Changing a nanobody against the spore protein Tlp

The target was the small acid-soluble spore protein Tlp from Alkalicoccobacillus.

Target sequence: MANPDNRTDNAQKIKEIINHTEQKINETEHFIAAHGDEMDDHDKQDITDKNKRRETSINSLRHEIEDES

Starting nanobody, numbered sequentially along the chain: QVQLQESGGGLVQAGGSLRLSCAASERIDSFLDVGWFRQGPGKEREFAAAIFFISDDTYYADSVKGRFTISRDNDKNTVYLQMNSLKPDDTAVYYCAATVDKPGDPDLRLFYEVYWGQGTQVTVSS

Backbone model:
Amino acid sequence: MANPDNRTDNAQKIKEIINHTEQKINETEHFIAAHGDEMDDHDKQDITDKNKRRETSINSLRHEIEDES
Amino acid sequence: QVQLQESGGGLVQAGGSLRLSCAASERIDSFLDVGWFRQGPGKEREFAAAIFFISDDTYYADSVKGRFTISRDNDKNTVYLQMNSLKPDDTAVYYCAATVDKPGDPDLRLFYEVYWGQGTQVTVSS
């Protein structure tokens, strides 16, 4: 079964990963909003695709925290 | 009011290297991002590279990936663009642009201002 000391550390680490990943999404969406007309469609698509994968990862991590409540 | 000054441009042979500098009039650690953009002869200005200051993450256009490296020095209030393996197609005026978060009304979509430098010419001869 789970070690109580490791549960708290794991949940906090997961929350930090979620927050950091949300920051990357926000920064890049903000940049595209400001500069998108100066970006190649392929370069914008690369960021958008990466953000979609980031959103999927965040959703999975949030479910993991909820299961450990 | 932020002022940006690019420097380090010049004439270089194909295959050579240059390092551009973007010096800011204010501390850069309060910025959201700095980007490098370039405008070649007869072309529209286009994105080349960006660094994001909260995450310290970097992004590059496909045309420069693996050849250009963006970096920062907070103590000098300067962002750099190291350009290696230069090609004639890299010939352009290079501009830096900084995005500054403006504390204020959280309902406004325009929470930030973008400031542009004057540009520095890079010419790559064959």
């Amino acid at each position: 079964m789970a070690n109580p000391d490791n549960r708290t550390d794991n949940a906090q680490k997961i929350k930090e990963i979620i927050n950091h990943t949300e920051q990357k999404i926000n920064e890049t969406e903000h940049f595209i909003a400001a500069h998108g007309d100066e970006m190649d469609d392929h370069d914008k698509q690369d960021i958008t695709d990466k953000n979609k994968r980031r959103e999927t990862s965040i959703n999975s991590l949030r479910h993991e925290i909820e299961d450990e409540s | 009011q932020v002022q940006l000054q690019e420097s380090g441009g010049g004439l270089v042979q194909a295959g050579g290297s240059l390092r551009l500098s973007c010096a800011a009039s204010e501390r850069i650690d309060s910025f959201l991002d700095v980007g490098w953009f370039r405008q070649g002869p007869g072309k529209e200005r286009e994105f080349a590279a960006a660094i994001f200051f909260i995450s310290d993450d970097t992004y590059y256009a496909d045309s420069v990936k693996g050849r250009f490296t963006i970096s920062r020095d907070n103590d000098k209030n300067t962002v750099y663009l190291q350009m290696n393996s230069l090609k004639p197609d890299d010939t352009a005026v290079y501009y830096c642009a900084a995005t500054v978060d403006k504390p204020g009304d959280p309902d406004l979509r325009l929470f930030y201002e973008v400031y542009w430098g004057q540009g520095t010419q890079v010419t790559v001869s064959s």

None of these binders was made or tested, and all structures and binding effects are computed predictions.

1. The variant with D to M at position 33 and Y to H at position 112 was predicted to be affinity-lowering. In the binder's CDR1, D33 had rested against the target's F31, and methionine kept that contact while reaching target E27. In CDR3, Y112 had lain against the target's H30 and A34, whereas histidine only grazed that patch. The smaller, more polar ring may have covered it less well. New contacts elsewhere, including a salt bridge from binder R109 to target E29, did not rescue the variant, and the starting design remained the running best.

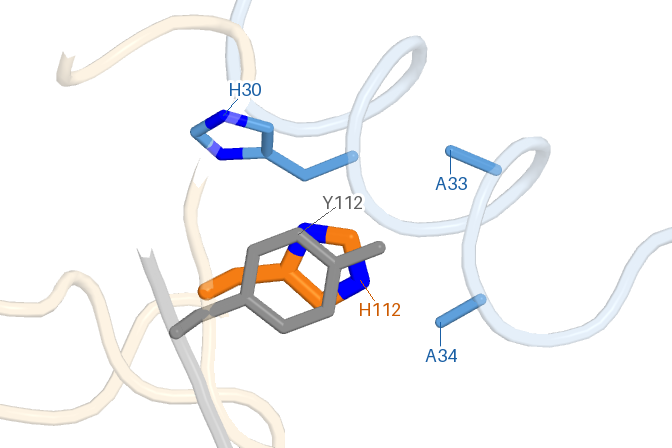
Y to H at position 112, with the old side chain in gray, the new one in orange, and target H30, A33 and A34 in blue. Each close-up shows one of several predicted models, with close polar atoms joined by dashes; the description keeps to bonds found in a majority of the models.

2. Changing L to E at position 32, D to I at position 107 and F to P at position 111 boosted predicted affinity for the target. In CDR1, L32 had only brushed target H30. Glutamate lay against target E27 and H30 and hydrogen-bonded to the histidine, a natural partner for a carboxylate. In CDR3, P111 settled against H30 where phenylalanine had made no lasting contact, while position 107 had no steady partner before or after. Better engagement of H30 was a plausible explanation, although no single change could be credited. All three were carried forward in the new running best.

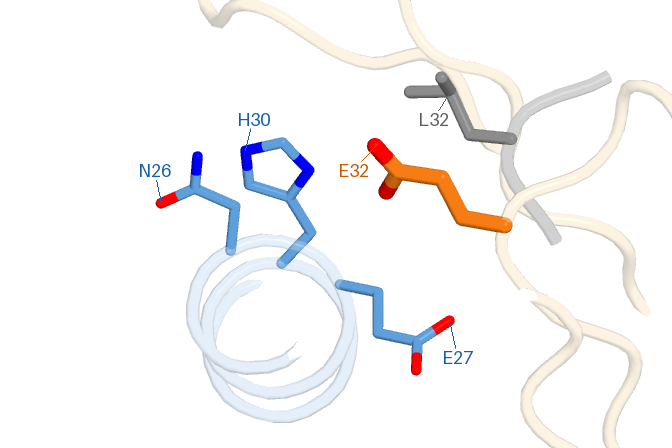
L to E at position 32, beside target N26, E27 and H30.

3. Predicted affinity after Y to N at position 59 and V to L at position 114 stood far below that of the running best. Y59 in CDR2 had leaned on the target's I47, and V114 in CDR3 had just skimmed target A34 and H35. The variant could not be placed reliably on the target, so its new contacts were unknown. Asparagine offers little nonpolar surface to an isoleucine, which may have mattered, but the leucine could also have contributed.

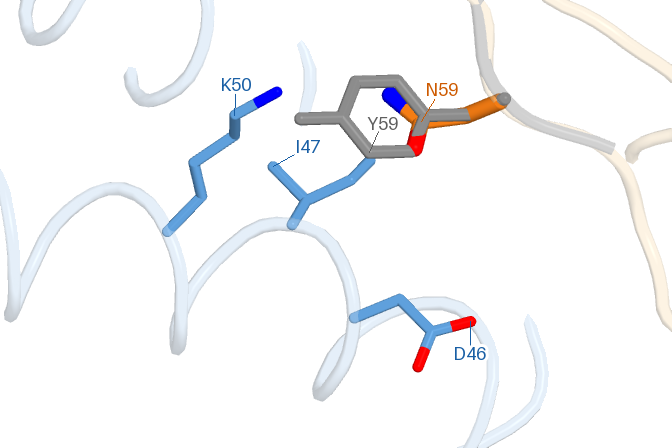
Y to N at position 59, laid onto the earlier pose near target D46, I47 and K50.

4. With F to D at position 52 and D to S at position 101, modelled binding was far worse than that of the running best. The ring of F52, in CDR2, had nestled among the target's E27, T28, F31 and I47, while D101 in CDR3 had scarcely met target H30. No dependable binding arrangement emerged. Aspartate would put a negative charge into a largely nonpolar site beside the acidic E27, making it the likelier culprit.

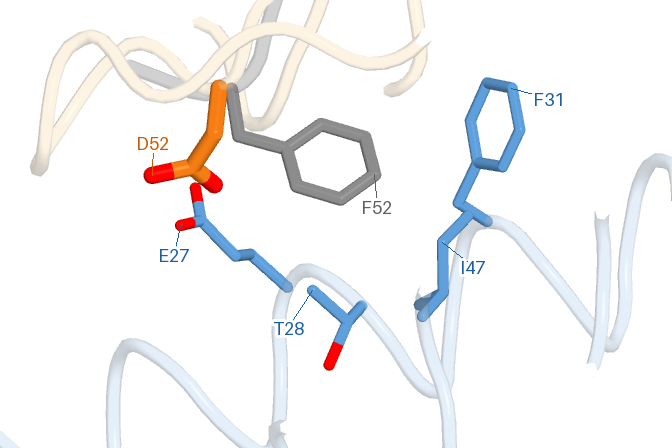
F to D at position 52, laid onto the earlier pose among target E27, T28, F31 and I47.

5. The next variant combined A to M at position 50, F to H at position 52 and Y to Q at position 112, and was predicted to be a large regression from the running best. A50 in CDR2 had sat against target F31, next to the binder's F52, and Y112 had covered target H30, A33 and A34. The modelled complex was too uncertain to interpret. Methionine may have crowded F31, while the other changes replaced large aromatic faces with more polar groups.

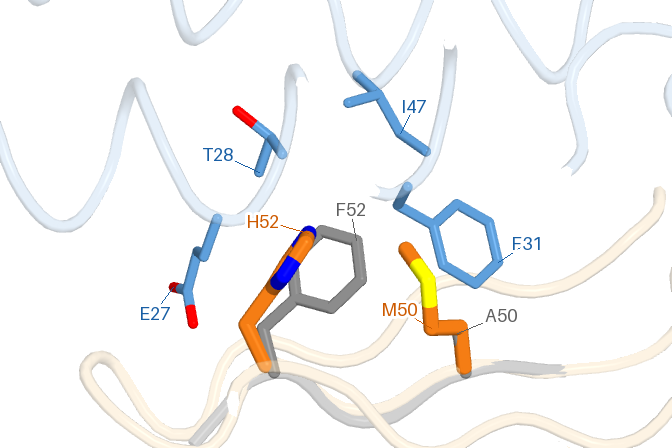
F to H at position 52 and A to M at position 50, laid onto the earlier pose near target E27, T28, F31 and I47.

6. After D to Y at position 57 and T to S at position 99, the expected affinity for the target was much lower. D57 in CDR2 had formed salt bridges with the target's K50 and R54, whereas T99 in CDR3 had only lightly met target H30 and H35. The variant found no convincing placement. A neutral tyrosine cannot make those salt bridges, which suggested a cause without clearing the serine.

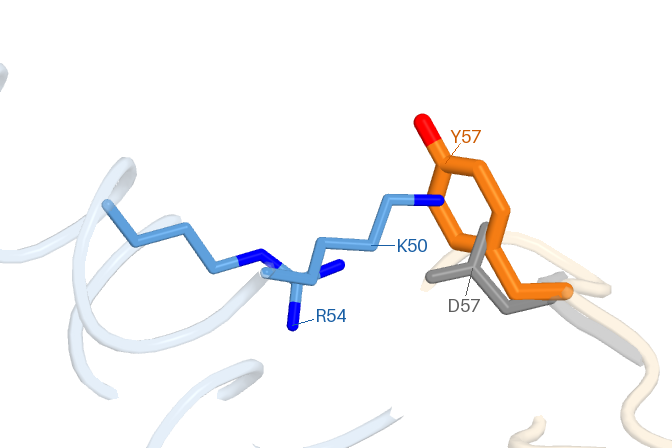
D to Y at position 57, laid onto the earlier pose beside target K50 and R54.

7. The variant with A to I at position 50, F to L at position 52 and F to N at position 53 was predicted to be strongly affinity-lowering. Binder A50 and F52 had both contacted target F31, and F53 had made a backbone hydrogen bond to target E27. How the variant would sit was unresolved. Leucine kept position 52 hydrophobic but lacked a flat ring, and isoleucine added bulk nearby, so a poorer fit around F31 was one possible reading.

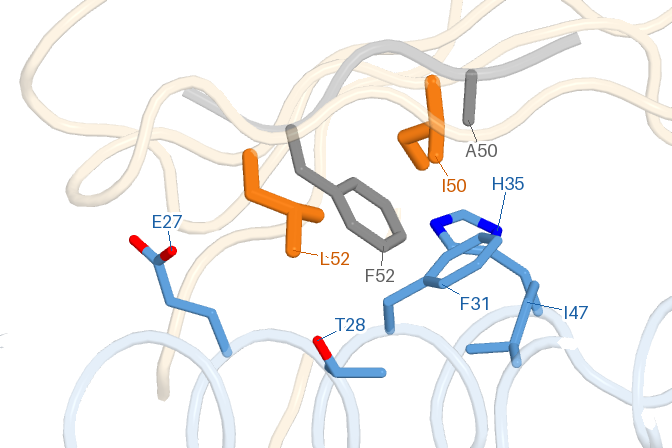
F to L at position 52 and A to I at position 50, with target E27, T28, F31, H35 and I47.

8. Changing F to I at position 52, Y to A at position 59 and T to N at position 99 severely compromised predicted affinity. The binder shifted on the target. Its I52 kept target T28 and F31 but no longer reached E27 or I47, its A59 traded target I47 for F31 and M39, and its N99 merely grazed H30. In the framework, F37 lost its contacts with target F31 and E38, and R45 lost its salt bridge to E38. Removing the two aromatic rings may have let the whole binder slip, with costs well beyond the changed positions.

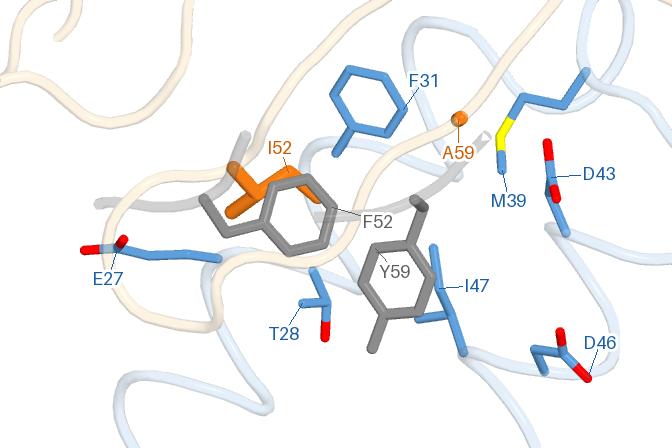
F to I at position 52 and Y to A at position 59, with target residues including T28, F31, M39 and I47.

9. Computed affinity after D to G at position 33, P to E at position 111 and Y to V at position 112 stood far below that of the running best. The original residues had contacted the target's F31, its H30, and its H30–A33–A34 patch, respectively. No trustworthy complex was obtained. Valine would cover less of that patch than tyrosine, and adding a glycine while removing a proline may have loosened the loops.

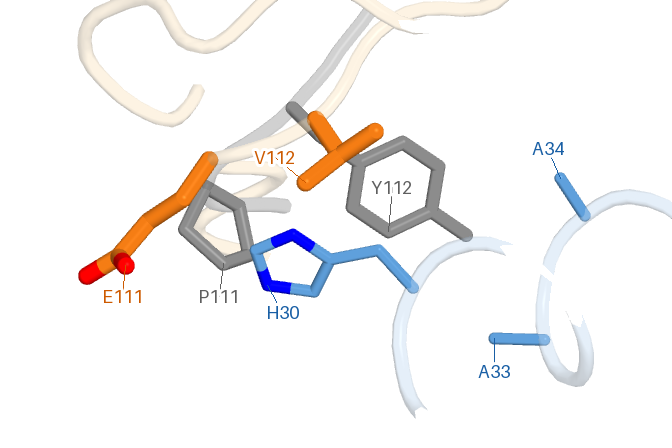
P to E at position 111 and Y to V at position 112, laid onto the earlier pose by target H30, A33 and A34.

10. With S to M at position 55 and T to H at position 99, predicted binding was much worse than that of the running best. S55 in CDR2 had touched target K24 and hydrogen-bonded to target E27. Methionine kept only the K24 contact, and the neighboring binder residue I54 also lost its backbone bond to E27. Binder H99 gained packing against target F31 and H35, plus a hydrogen bond to H35. Those gains apparently could not offset the weaker hold on E27, although the histidine may have carried its own cost.

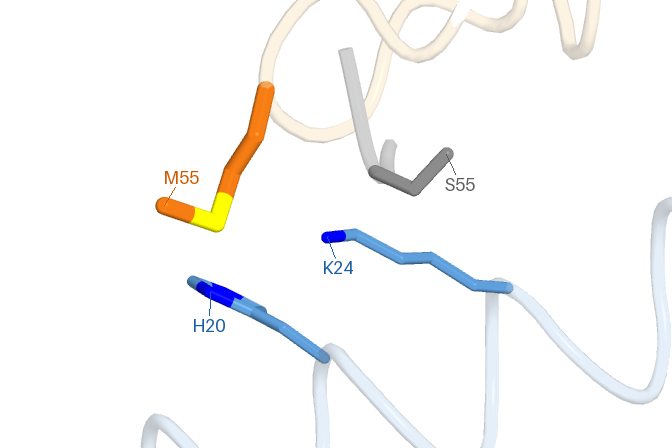
S to M at position 55 near target H20 and K24, with the old binder laid onto the new pose.

11. A variant carrying F to K at position 52, F to H at position 53 and D to Y at position 57 was modelled as a major regression from the running best. These CDR2 positions had supplied packing around target F31, a backbone bond to target E27 and salt bridges to target K50 and R54. The new binder had no well-defined position. It probably suffered from both a charge in a nonpolar site and the loss of a charge where the target offered partners.

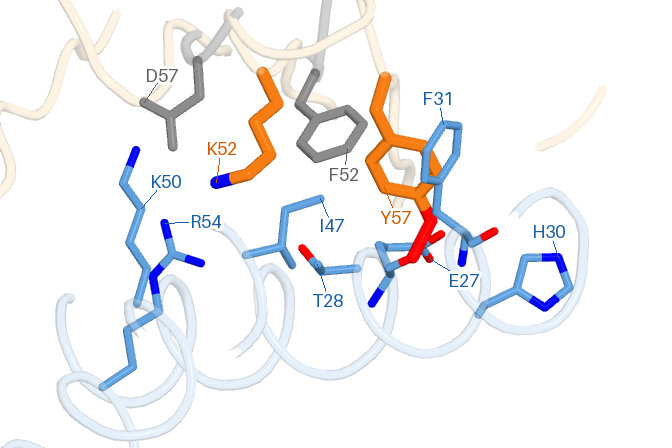
F to K at position 52 and D to Y at position 57, with target residues including F31, I47, K50 and R54.

12. After I to H at position 54 and T to L at position 99, the predicted affinity was far lower. I54 in CDR2 had lain along the target's Q23, K24 and E27, with its backbone bonded to E27, while T99 had been a marginal contact. The variant's placement was unreliable. Even polar residues have carbon-rich stems, which isoleucine may have fitted better than histidine, but a bulkier residue at 99 was another possible cause.

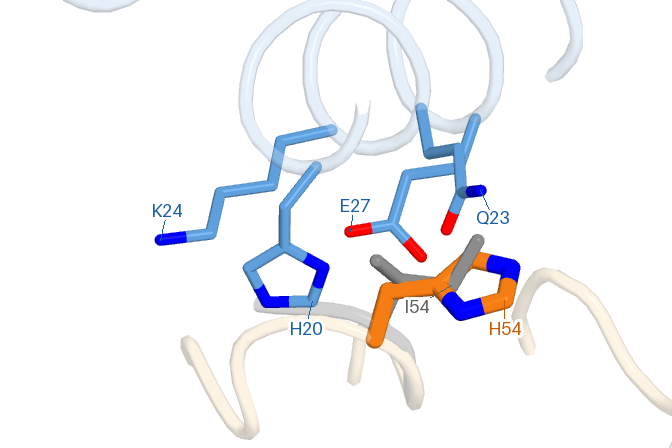
I to H at position 54, laid onto the earlier pose near target H20, Q23, K24 and E27.

13. The variant with Y to N at position 59 and Y to D at position 112 was computed to be sharply affinity-lowering. The tyrosines had covered separate parts of the target, one at I47 and the other at H30, A33 and A34. Without them, no credible complex was found. Short polar side chains seemed poor substitutes against isoleucine and alanine, which offer no side-chain hydrogen bonds.

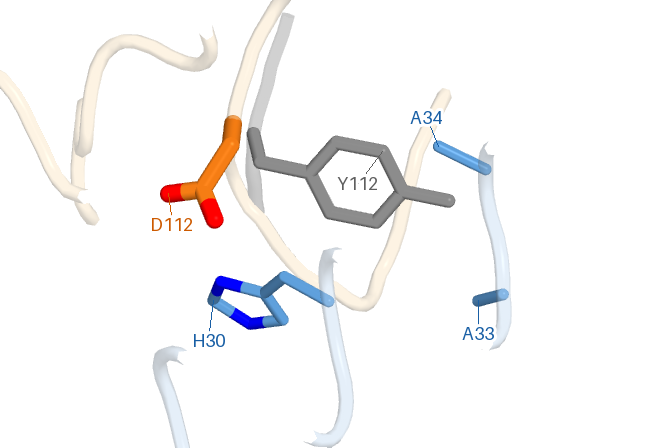
Y to D at position 112, laid onto the earlier pose beside target H30, A33 and A34.

14. Changing F to V at position 52, Y to Q at position 59 and A to Q at position 97 greatly compromised expected affinity. Binder F52 and Y59 had shared the target's I47, and A97 in CDR3 had just reached target H35. The new contacts could not be established. As in variant 8, both rings were gone, and their replacements probably could not fill the same space, though the larger residue at 97 may also have interfered.

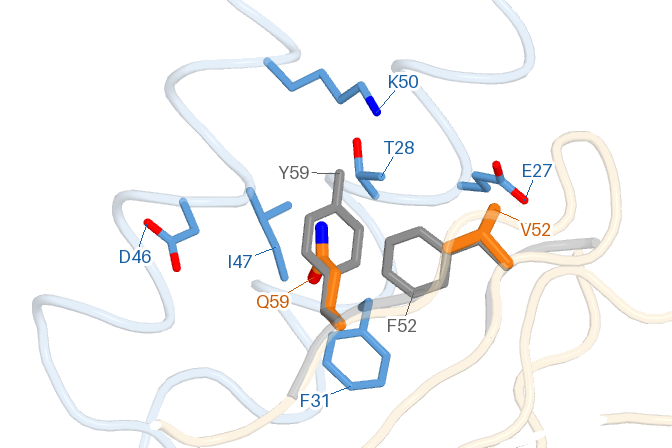
Y to Q at position 59 and F to V at position 52, laid onto the earlier pose near target residues including T28, F31 and I47.

15. Predicted affinity after E to S at position 32, S to Q at position 55 and Y to T at position 112 stood below that of the running best. Binder S32 lost the glutamate's hydrogen bond to target H30 and only brushed E27. Binder Q55 hydrogen-bonded to target H20 and K24 instead of E27, and T112 kept no lasting contact where tyrosine had covered H30, A33 and A34. The new hydrogen bonds, including one from binder Y59 to target R54, seemed insufficient to repay the losses around E27 and H30.

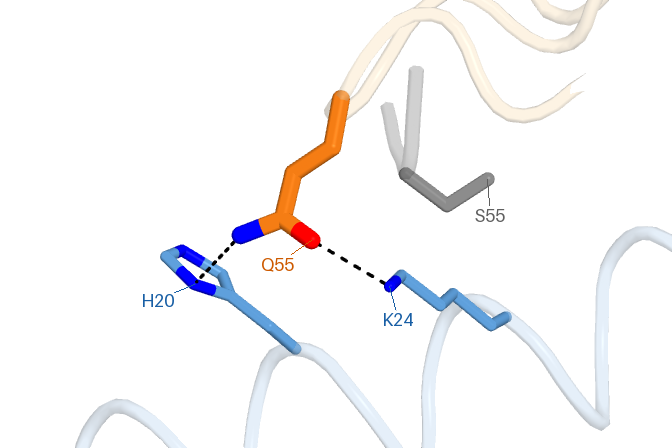
S to Q at position 55 near target H20 and K24, with the old binder laid onto the new pose.

16. With D to S at position 33 and Y to F at position 112, modelled binding was better than that of the running best. Binder F112 covered target H30, A33 and A34 just as tyrosine had, suggesting that the ring mattered and the hydroxyl was dispensable. Binder S33 touched target F31 more lightly than aspartate had. The contacts alone did not explain the gain, but removing a charge beside an aromatic ring may have lowered the cost of shedding water. Both changes were carried forward in the new running best.

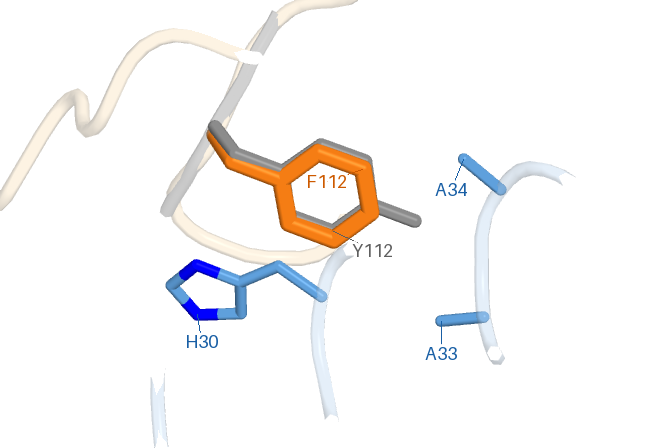
Y to F at position 112, beside target H30, A33 and A34.

17. The combination of S to N at position 33, D to L at position 101 and L to Y at position 110 was a predicted regression from the running best. Binder N33 pressed more closely on target F31 than serine had. In CDR3, position 101 still only grazed target H30, and position 110 still had no steady partner. Elsewhere, binder F53 lost its backbone bond to target E27, F112 lost target A33, and R45 lost its packing against target E38. The larger residue at 33 may have nudged the interface, but its effect was not isolated.

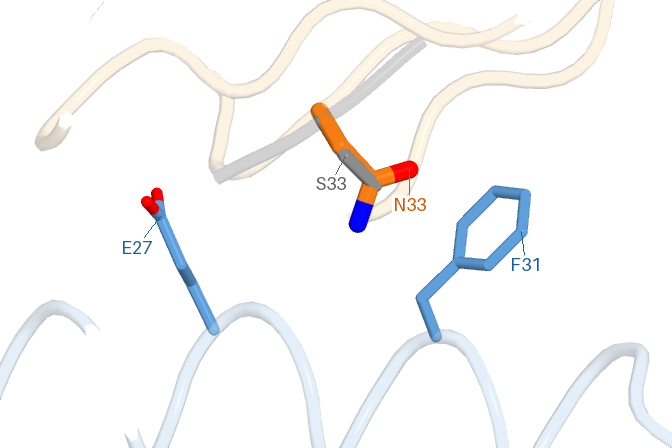
S to N at position 33, near target E27 and F31.

18. After S to K at position 55 and P to S at position 111, the computed affinity was much lower. Lysine gave up the serine's hydrogen bonds to target E27 and brought a positive charge close to target K24. Binder D57 also lost its salt bridge to target K50. Position 111 touched target H30 only faintly before and after, so repulsion and lost bonds in CDR2 were the likelier explanation.

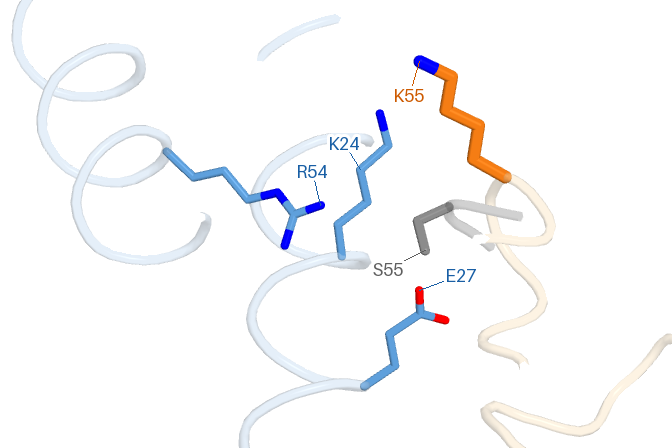
S to K at position 55, with target K24, E27 and R54.

19. The variant with S to D at position 33 and V to I at position 114 was predicted to be strongly affinity-lowering. Binder D33 packed against target F31 and I114 against target A34 and H35, where the smaller residues had made only slight contact. However, the binder shifted, its E32 no longer packed against target E27 and H30, and its R45 lost packing against target E38. Earlier running bests had accommodated D33, so the extra bulk at 114, alone or with the aspartate, may have displaced the binder.

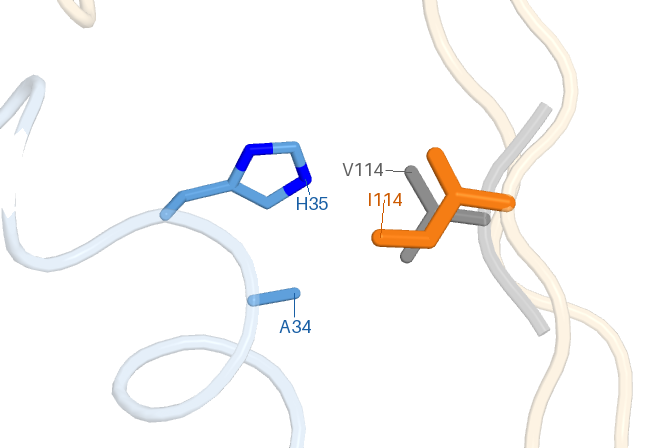
V to I at position 114, beside target A34 and H35.

The best design overall was variant 16, which was predicted to bind far better than the start and had a confidently modelled interface. It carried L to E at position 32, D to S at 33, D to I at 107, F to P at 111 and Y to F at 112.

Final sequence: QVQLQESGGGLVQAGGSLRLSCAASERIDSFESVGWFRQGPGKEREFAAAIFFISDDTYYADSVKGRFTISRDNDKNTVYLQMNSLKPDDTAVYYCAATVDKPGDPILRLPFEVYWGQGTQVTVSS

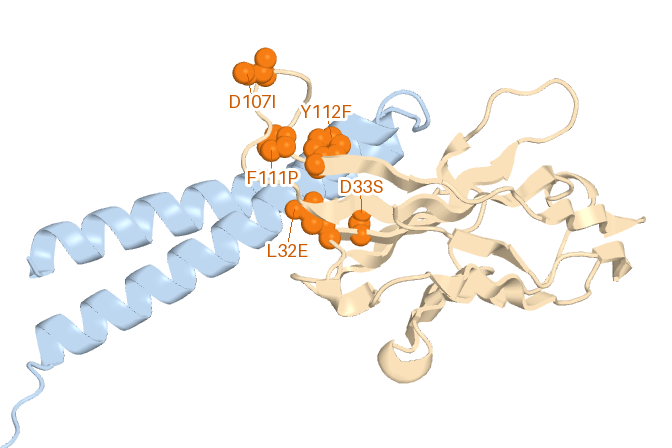
The whole final complex, with the target in pale blue, the binder in pale orange and the side chains that differ from the start as orange spheres.

The predictions favored a binder that surrounded the target's F31 with nonpolar side chains: F37 and F47 from the framework, and a small A50 and aromatic F52 from CDR2. They also favored aromatic rings at binder position 59, against target I47, and at 112, against target H30, A33 and A34, with I54 lying along target Q23, K24 and E27. Around this packing, the preferred polar contacts were binder E32 to target H30, S55 and the nearby backbone to target E27, D57 to target K50 and R54, and R45 to target E38.

Because changes always came in groups, these preferences remain inferences. The predictions argued against replacing the rings at binder positions 52, 59 and 112 with aliphatic or more polar side chains, removing the negative charge at 57, and placing a long or positive side chain at 55. They favored serine at 33, threonine at 99 and valine at 114, even though these hardly touched the target. Variants that added contacts there lost others and were predicted to bind less well.